Researcher: The target is a Gemmatimonadota bacterium protein containing the allosteric (dimerisation) domain of 2-isopropylmalate synthase LeuA: MNKNPQGSFAISVRLANEDRSIGAEREAAGTGEDSLEVPANTALGVIQQFLRAGREDGPSVVLRFLSARRLRHPQHDTVVVLVEAVVRGRQIPLTGAASVSDGVERTSILAMLQATNAFVASSLV

The starting design is a 64-residue minibinder: SEEEDEEEVTVLLVAIPPDGERYVLVASLRQPSDGEFIVEFRLYRVGEDEPVLAQRFRFRVRRR

Here is the predicted structure of the unmutated complex.
Amino acid sequence: MNKNPQGSFAISVRLANEDRSIGAEREAAGTGEDSLEVPANTALGVIQQFLRAGREDGPSVVLRFLSARRLRHPQHDTVVVLVEAVVRGRQIPLTGAASVSDGVERTSILAMLQATNAFVASSLV
Amino acid sequence: SEEEDEEEVTVLLVAIPPDGERYVLVASLRQPSDGEFIVEFRLYRVGEDEPVLAQRFRFRVRRR
Repeated sequence: MNKNPQGSFAISVRLANEDRSIGAEREAAGTGEDSLEVPANTALGVIQQFLRAGREDGPSVVLRFLSARRLRHPQHDTVVVLVEAVVRGRQIPLTGAASVSDGVERTSILAMLQATNAFVASSLV
Repeated sequence: SEEEDEEEVTVLLVAIPPDGERYVLVASLRQPSDGEFIVEFRLYRVGEDEPVLAQRFRFRVRRR
């Protein structure tokens, strides 16, 4: 595990049936309280790795994290993520959201999966 | 009340590479402990019970 001088997080990723870890370091927003962006961006890295495993012969795809925000309403608590997919120079906006019910980190990951899953599926076939 | 740590996001892809087949991408999220997450992707051809592509990723997010 490595730590970026600006308070990044260490991430290990293990593929099913192949023990492989992917380390990713990100600068946290300096507070350690940014429970949205680090989990969401980590999930995006996982998604990117999955795409590379499934698309060795296809056009290069880059997924860029843009933003994660929490919308707190008295009756509704939601994480929204914004992503940009870049394919052959074209930029495709992706958006996902999930209701907070059992932890903001978990919800950020779910929102990211929702934002990207249709694009990922269409890219693999 | 019990802790449930698995949620799934399912996408039915109707687009069809060469002809006639449909695919479903299943992504699941588990959280076995605080700050530890497992994401698993499984891509299925419709009508088949084994995925054509499956990968599982485990990662940690730690805060101090």

Where do they meet?

Modeller: The binder lays four strands across the target's helices, covering a hydrophobic surface that includes target V46, F50, I109 and L113. Target E105 and R106 add charge at one end, while N117, A121 and V125 lead toward the other. Every structure and outcome here is computed, not measured.

Researcher: The first round makes E7Q and F57A. Binder E7 forms a salt bridge with target R106, and binder F57 touches target L15, V46, Q49 and F50. Would I regret ordering this?

Modeller: Probably; predicted binding gets worse, so the start remains the running best. No reliable pose emerges. Losing the charge, the aromatic ring or both could be responsible.

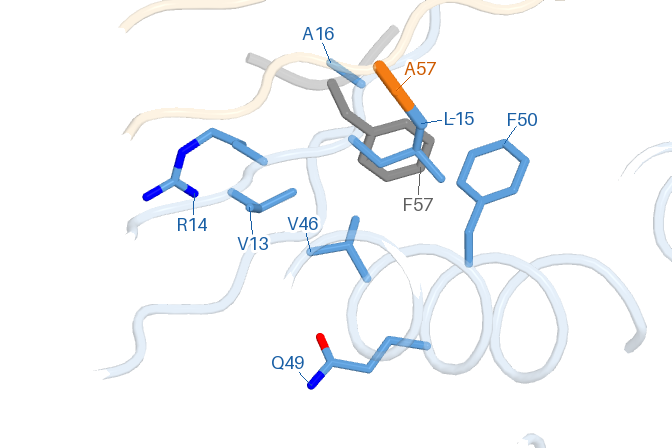
F57A near target V46, Q49 and F50, with the old side chain gray, the new one orange and target residues blue. Throughout, dashed lines are the polar contacts of just the one model drawn; a bond that most other predictions lack is treated as absent in the text.

Researcher: Take E7Y with F37V. Binder E7 contacts target R106 and L110, while F37, on strand 3, lies against target E105, R106 and I109. Is this bad news for binding?

Modeller: Yes, predicted binding suffers greatly, and the binder cannot be placed with confidence. Valine may be too short to replace the ring, and tyrosine cannot keep the salt bridge.

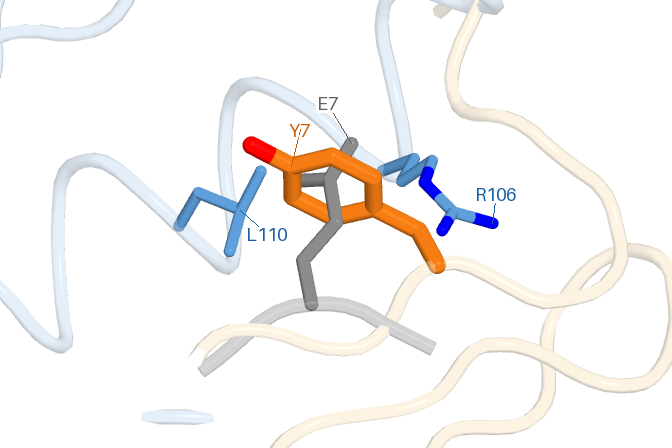
E7Y overlaid on the earlier pose, beside target R106 and L110.

Researcher: Binder E6 has no steady contact, and F59, on strand 4, meets target T42, A43, V46 and I109. Which way do E6Y and F59W shift affinity?

Modeller: Sharply downward, the predictions say. The pose is uncertain, but tryptophan may be too bulky for a spot between helices. E6Y could also contribute.

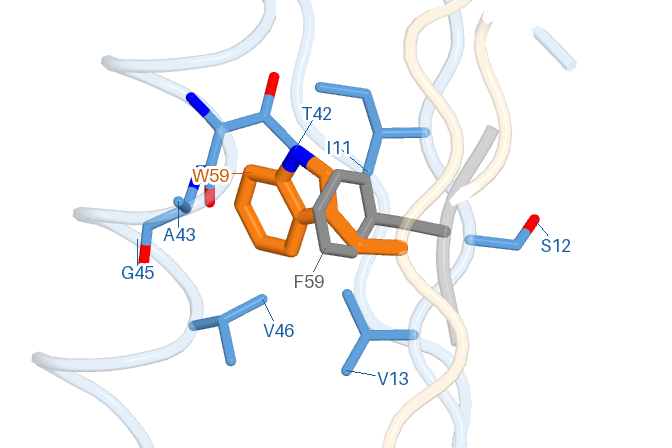
F59W overlaid on the earlier pose, near target T42, A43 and V46.

Researcher: E7N and E8V alter the binder's opening loop, where E7 pairs with target R106 and E8 has no steady partner. Do they sacrifice binding strength?

Modeller: No, predicted strength improves, and this becomes the running best. N7 hydrogen-bonds to target R106 and rests against it, while V8 makes no lasting contact. The salt bridge appears dispensable, though either replacement could explain the gain.

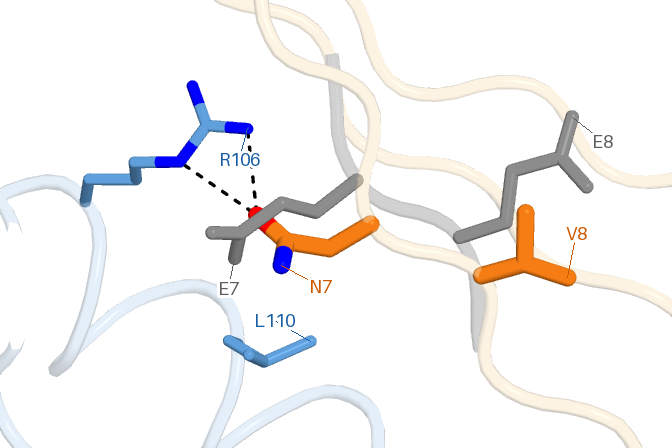
E7N and E8V with target R106 and L110.

Researcher: Binder L25, on strand 2, touches target F50, N117, V120 and A121, with a backbone hydrogen bond to N117. Binder R62 has no steady contact. Do L25S and R62K reduce the hold?

Modeller: Yes, the modelled hold is greatly reduced, with no dependable pose. R62K keeps its charge, so the likelier cause is small, polar serine leaving a hydrophobic patch uncovered.

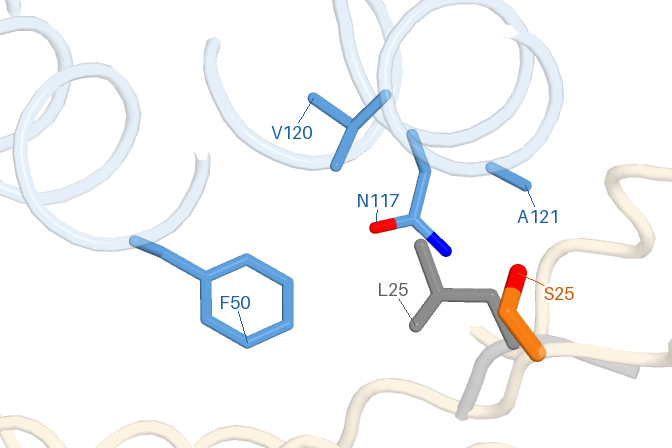
L25S overlaid on the earlier pose, near target F50, N117, V120 and A121.

Researcher: On strand 4, A54 grazes target N17 and Q55 leans on target F50. Is binding worse or better with A54V and Q55S?

Modeller: Far worse in the predictions, and the placement is unresolved. Serine may fall short of target F50, or valine may crowd its surroundings.

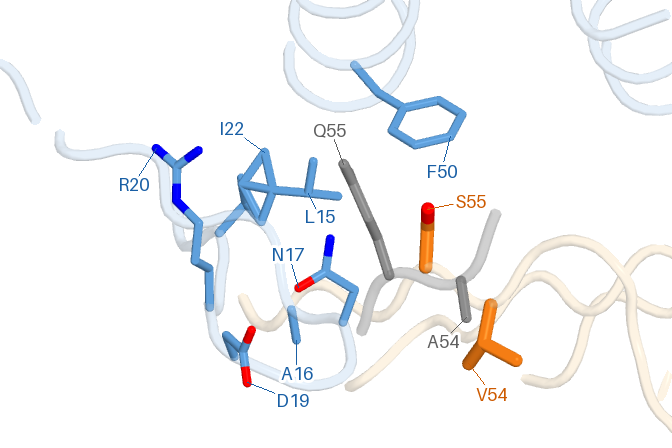
Q55S and A54V near target N17 and F50.

Researcher: In the running best, L13 on strand 1 has no steady contact, and V39 on strand 3 touches target L113. Would I regret ordering L13S with V39I?

Modeller: No, predicted binding improves greatly, and both join the running best. S13 hydrogen-bonds to target N117 and the backbone of A118, while I39 reaches target V46 and I109 as well as L113. Binder V9, V11 and A15 also gain contacts with target L110, L113 and A121, respectively. Serine may let strand 1 settle closer while isoleucine's extra carbon fills a gap, but their contributions cannot be separated.

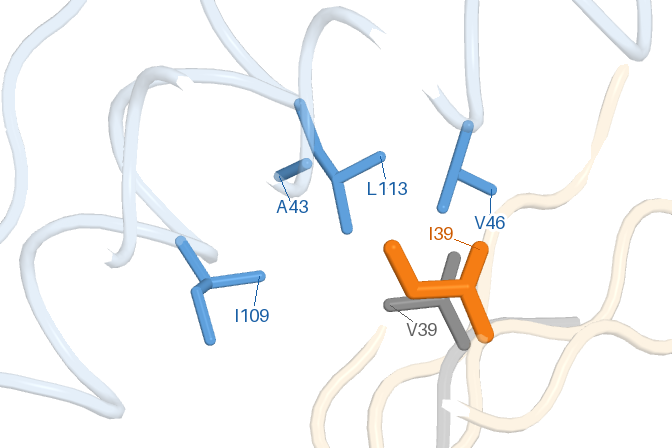
V39I among target A43, V46, I109 and L113.

Researcher: Binder L25 covers target F50, N117, V120 and A121, and binder Q55 also meets F50. Are L25Q and Q55R bad news?

Modeller: Yes, computed binding suffers badly, and no trustworthy pose appears. Like serine, glutamine puts a polar group on a largely hydrophobic patch, which may be costly. So may arginine's charge beside target F50.

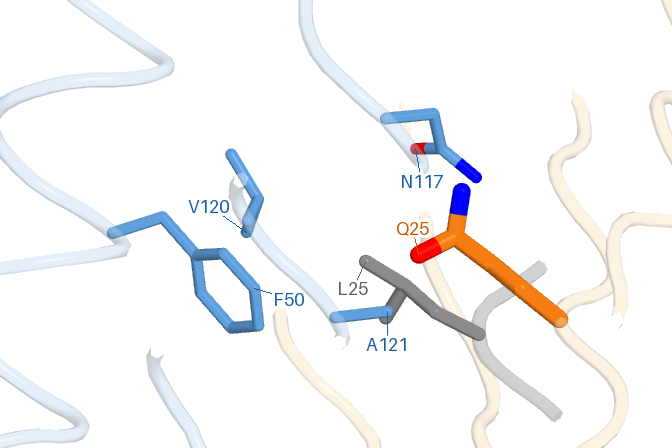
L25Q overlaid on the earlier pose, near target F50, N117, V120 and A121.

Researcher: Y23, on strand 2, rests on target V125, while R58, on strand 4, has no regular partner. Predict how Y23V and R58N shift affinity.

Modeller: Downward; affinity is expected to drop steeply. The new contacts are uncertain. Valine may not reach target V125, and asparagine is generally less suited to strands.

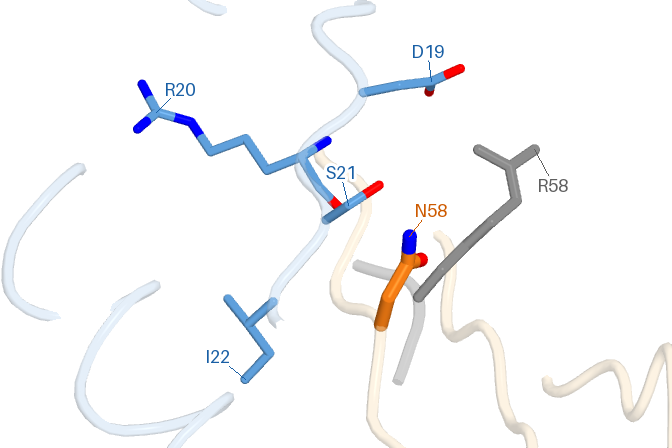
R58N overlaid on the earlier pose, near target D19, R20, S21 and I22.

Researcher: V14, on strand 1, has no steady contact, and A27, on strand 2, touches target L113. Do V14P and A27S sacrifice strength?

Modeller: Yes, a great deal of predicted strength. The binder adopts a different pose, where neither new residue keeps a target contact. Proline lacks the backbone NH used in strand pairing, so it may distort the sheet, while serine may suit target L113 poorly.

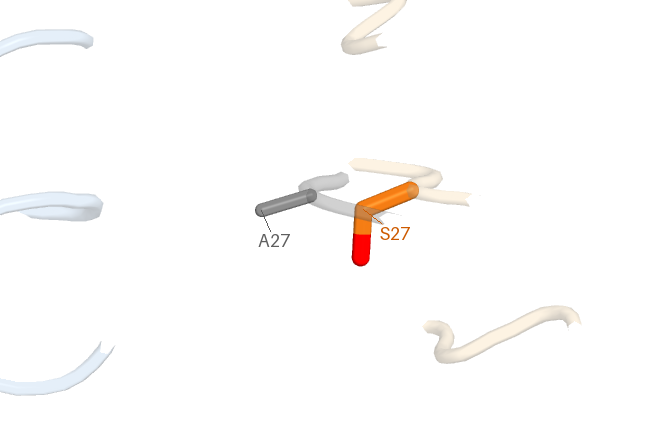
A27S with the old binder laid onto the new pose and no target residue close enough to draw.

Researcher: Binder F37 lies on target E105, R106 and I109, and binder F57 on target V46, Q49 and F50. Do F37Y and F57W reduce the hold?

Modeller: Yes, the computed hold is far weaker, with no settled placement. Both replacements stay aromatic, so the added hydroxyl or the larger ring may be a poor fit.

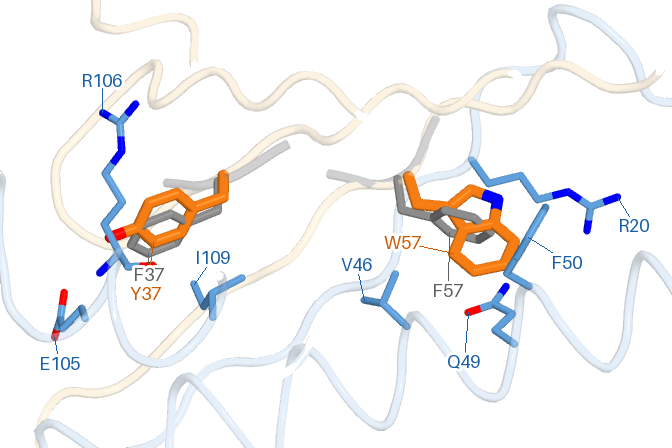
F57W and F37Y overlaid on the earlier pose, near target V46, F50, E105 and I109.

Researcher: L12, on strand 1, brushes target N117, and R56, on strand 4, has no steady contact. Is binding worse or better with L12T and R56P?

Modeller: Much worse, as modelled. The pose shifts: T12 meets target A118 and A121, P56 grazes target N17, and binder R64 reaches target A28. However, binder L25 loses target F50, and binder L43 loses target V125. Proline may again be disturbing the sheet.

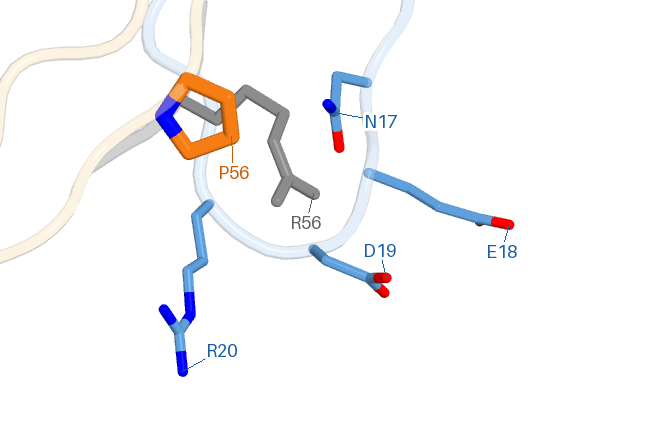
R56P near target N17, E18, D19 and R20.

Researcher: Binder Y23 touches target V125, and binder F37 covers target E105, R106 and I109. Would I regret ordering Y23W with F37W?

Modeller: Probably; predicted binding gets far worse, without a convincing pose. Smaller and larger residues have now fared poorly at both positions. That suggests shape matters, although each came with a second replacement.

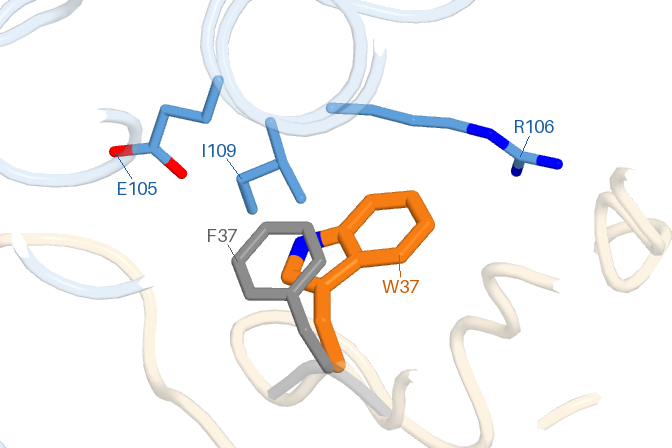
F37W overlaid on the earlier pose, beside target E105, R106 and I109.

Researcher: Binder N7 now makes a backbone hydrogen bond to target R106, which binder V8 only skims. Are N7K and V8E bad news?

Modeller: Yes, modelled binding suffers heavily, and the contacts cannot be read reliably. Lysine may repel target R106, though restoring glutamate at position 8 could also matter.

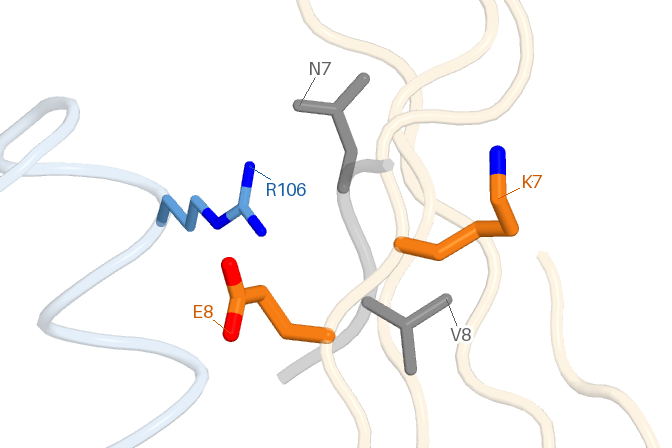
N7K and V8E overlaid on the earlier pose, beside target R106.

Researcher: On strand 1, L12 lightly touches target N117 and P17 sits against target V125. Which way do L12R and P17A move affinity?

Modeller: Upward; predicted affinity rises, making this the running best. R12 and A17 keep those same contacts, so these don't explain the gain. The pose shifts and binder L43 picks up target L124, perhaps because removing proline relaxes the strand.

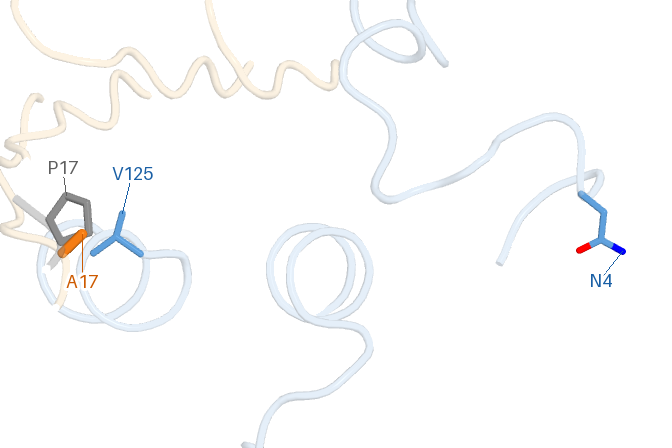
P17A near target N4 and V125.

Researcher: Binder R56 now grazes target E18, and R64, at the binder's tail, has no steady contact. Do R56N and R64F sacrifice strength?

Modeller: No, predicted strength is about the same, and the running best stays as it is. N56 brushes target R14, and F64 finds no lasting partner. Binder L53 gains target L124 while binder V11 loses target L113, which may balance out.

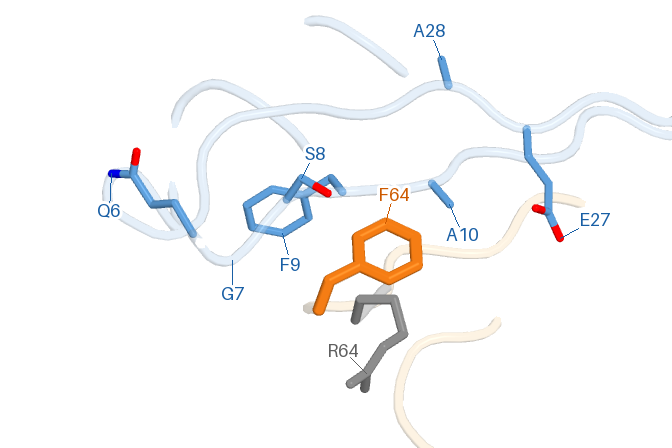
R64F near target F9, E27 and A28.

Researcher: Which design is best overall?

Modeller: The one carrying E7N, E8V, L12R, L13S, P17A and V39I, which is predicted to bind far better than the start, with a confidently modelled interface: SEEEDENVVTVRSVAIAPDGERYVLVASLRQPSDGEFIIEFRLYRVGEDEPVLAQRFRFRVRRR

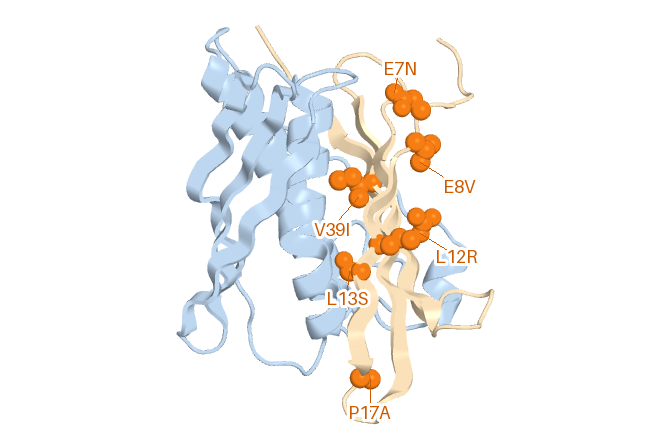
The whole final complex, with the target pale blue, the binder pale orange and side chains that differ from the start as orange spheres.

Researcher: What does this target want from a binder?

Modeller: The predictions favor an intact sheet with a closely fitted hydrophobic face. Binder L25, I39 and F41 cover the central patch around target F50 and L113. Phenylalanine suits binder positions 57 and 59, beside target V46, and position 37, beside target I109. Binder A17, Y23 and L43 gather around target V125.

They also favor well-placed polar residues around that core: binder S13 by target N117 and A118, neutral binder N7 by target D102 and R106, and binder Q55 against target F50. Binder R63 keeps a salt bridge with target E105.

Since the replacements come in pairs, advice on any one position is an inference. On the binder, the predictions argue against polar residues at 25, lysine at 7 and new prolines within strands. They also discourage shrinking or enlarging the aromatics at 23, 37 and 57, or enlarging the one at 59.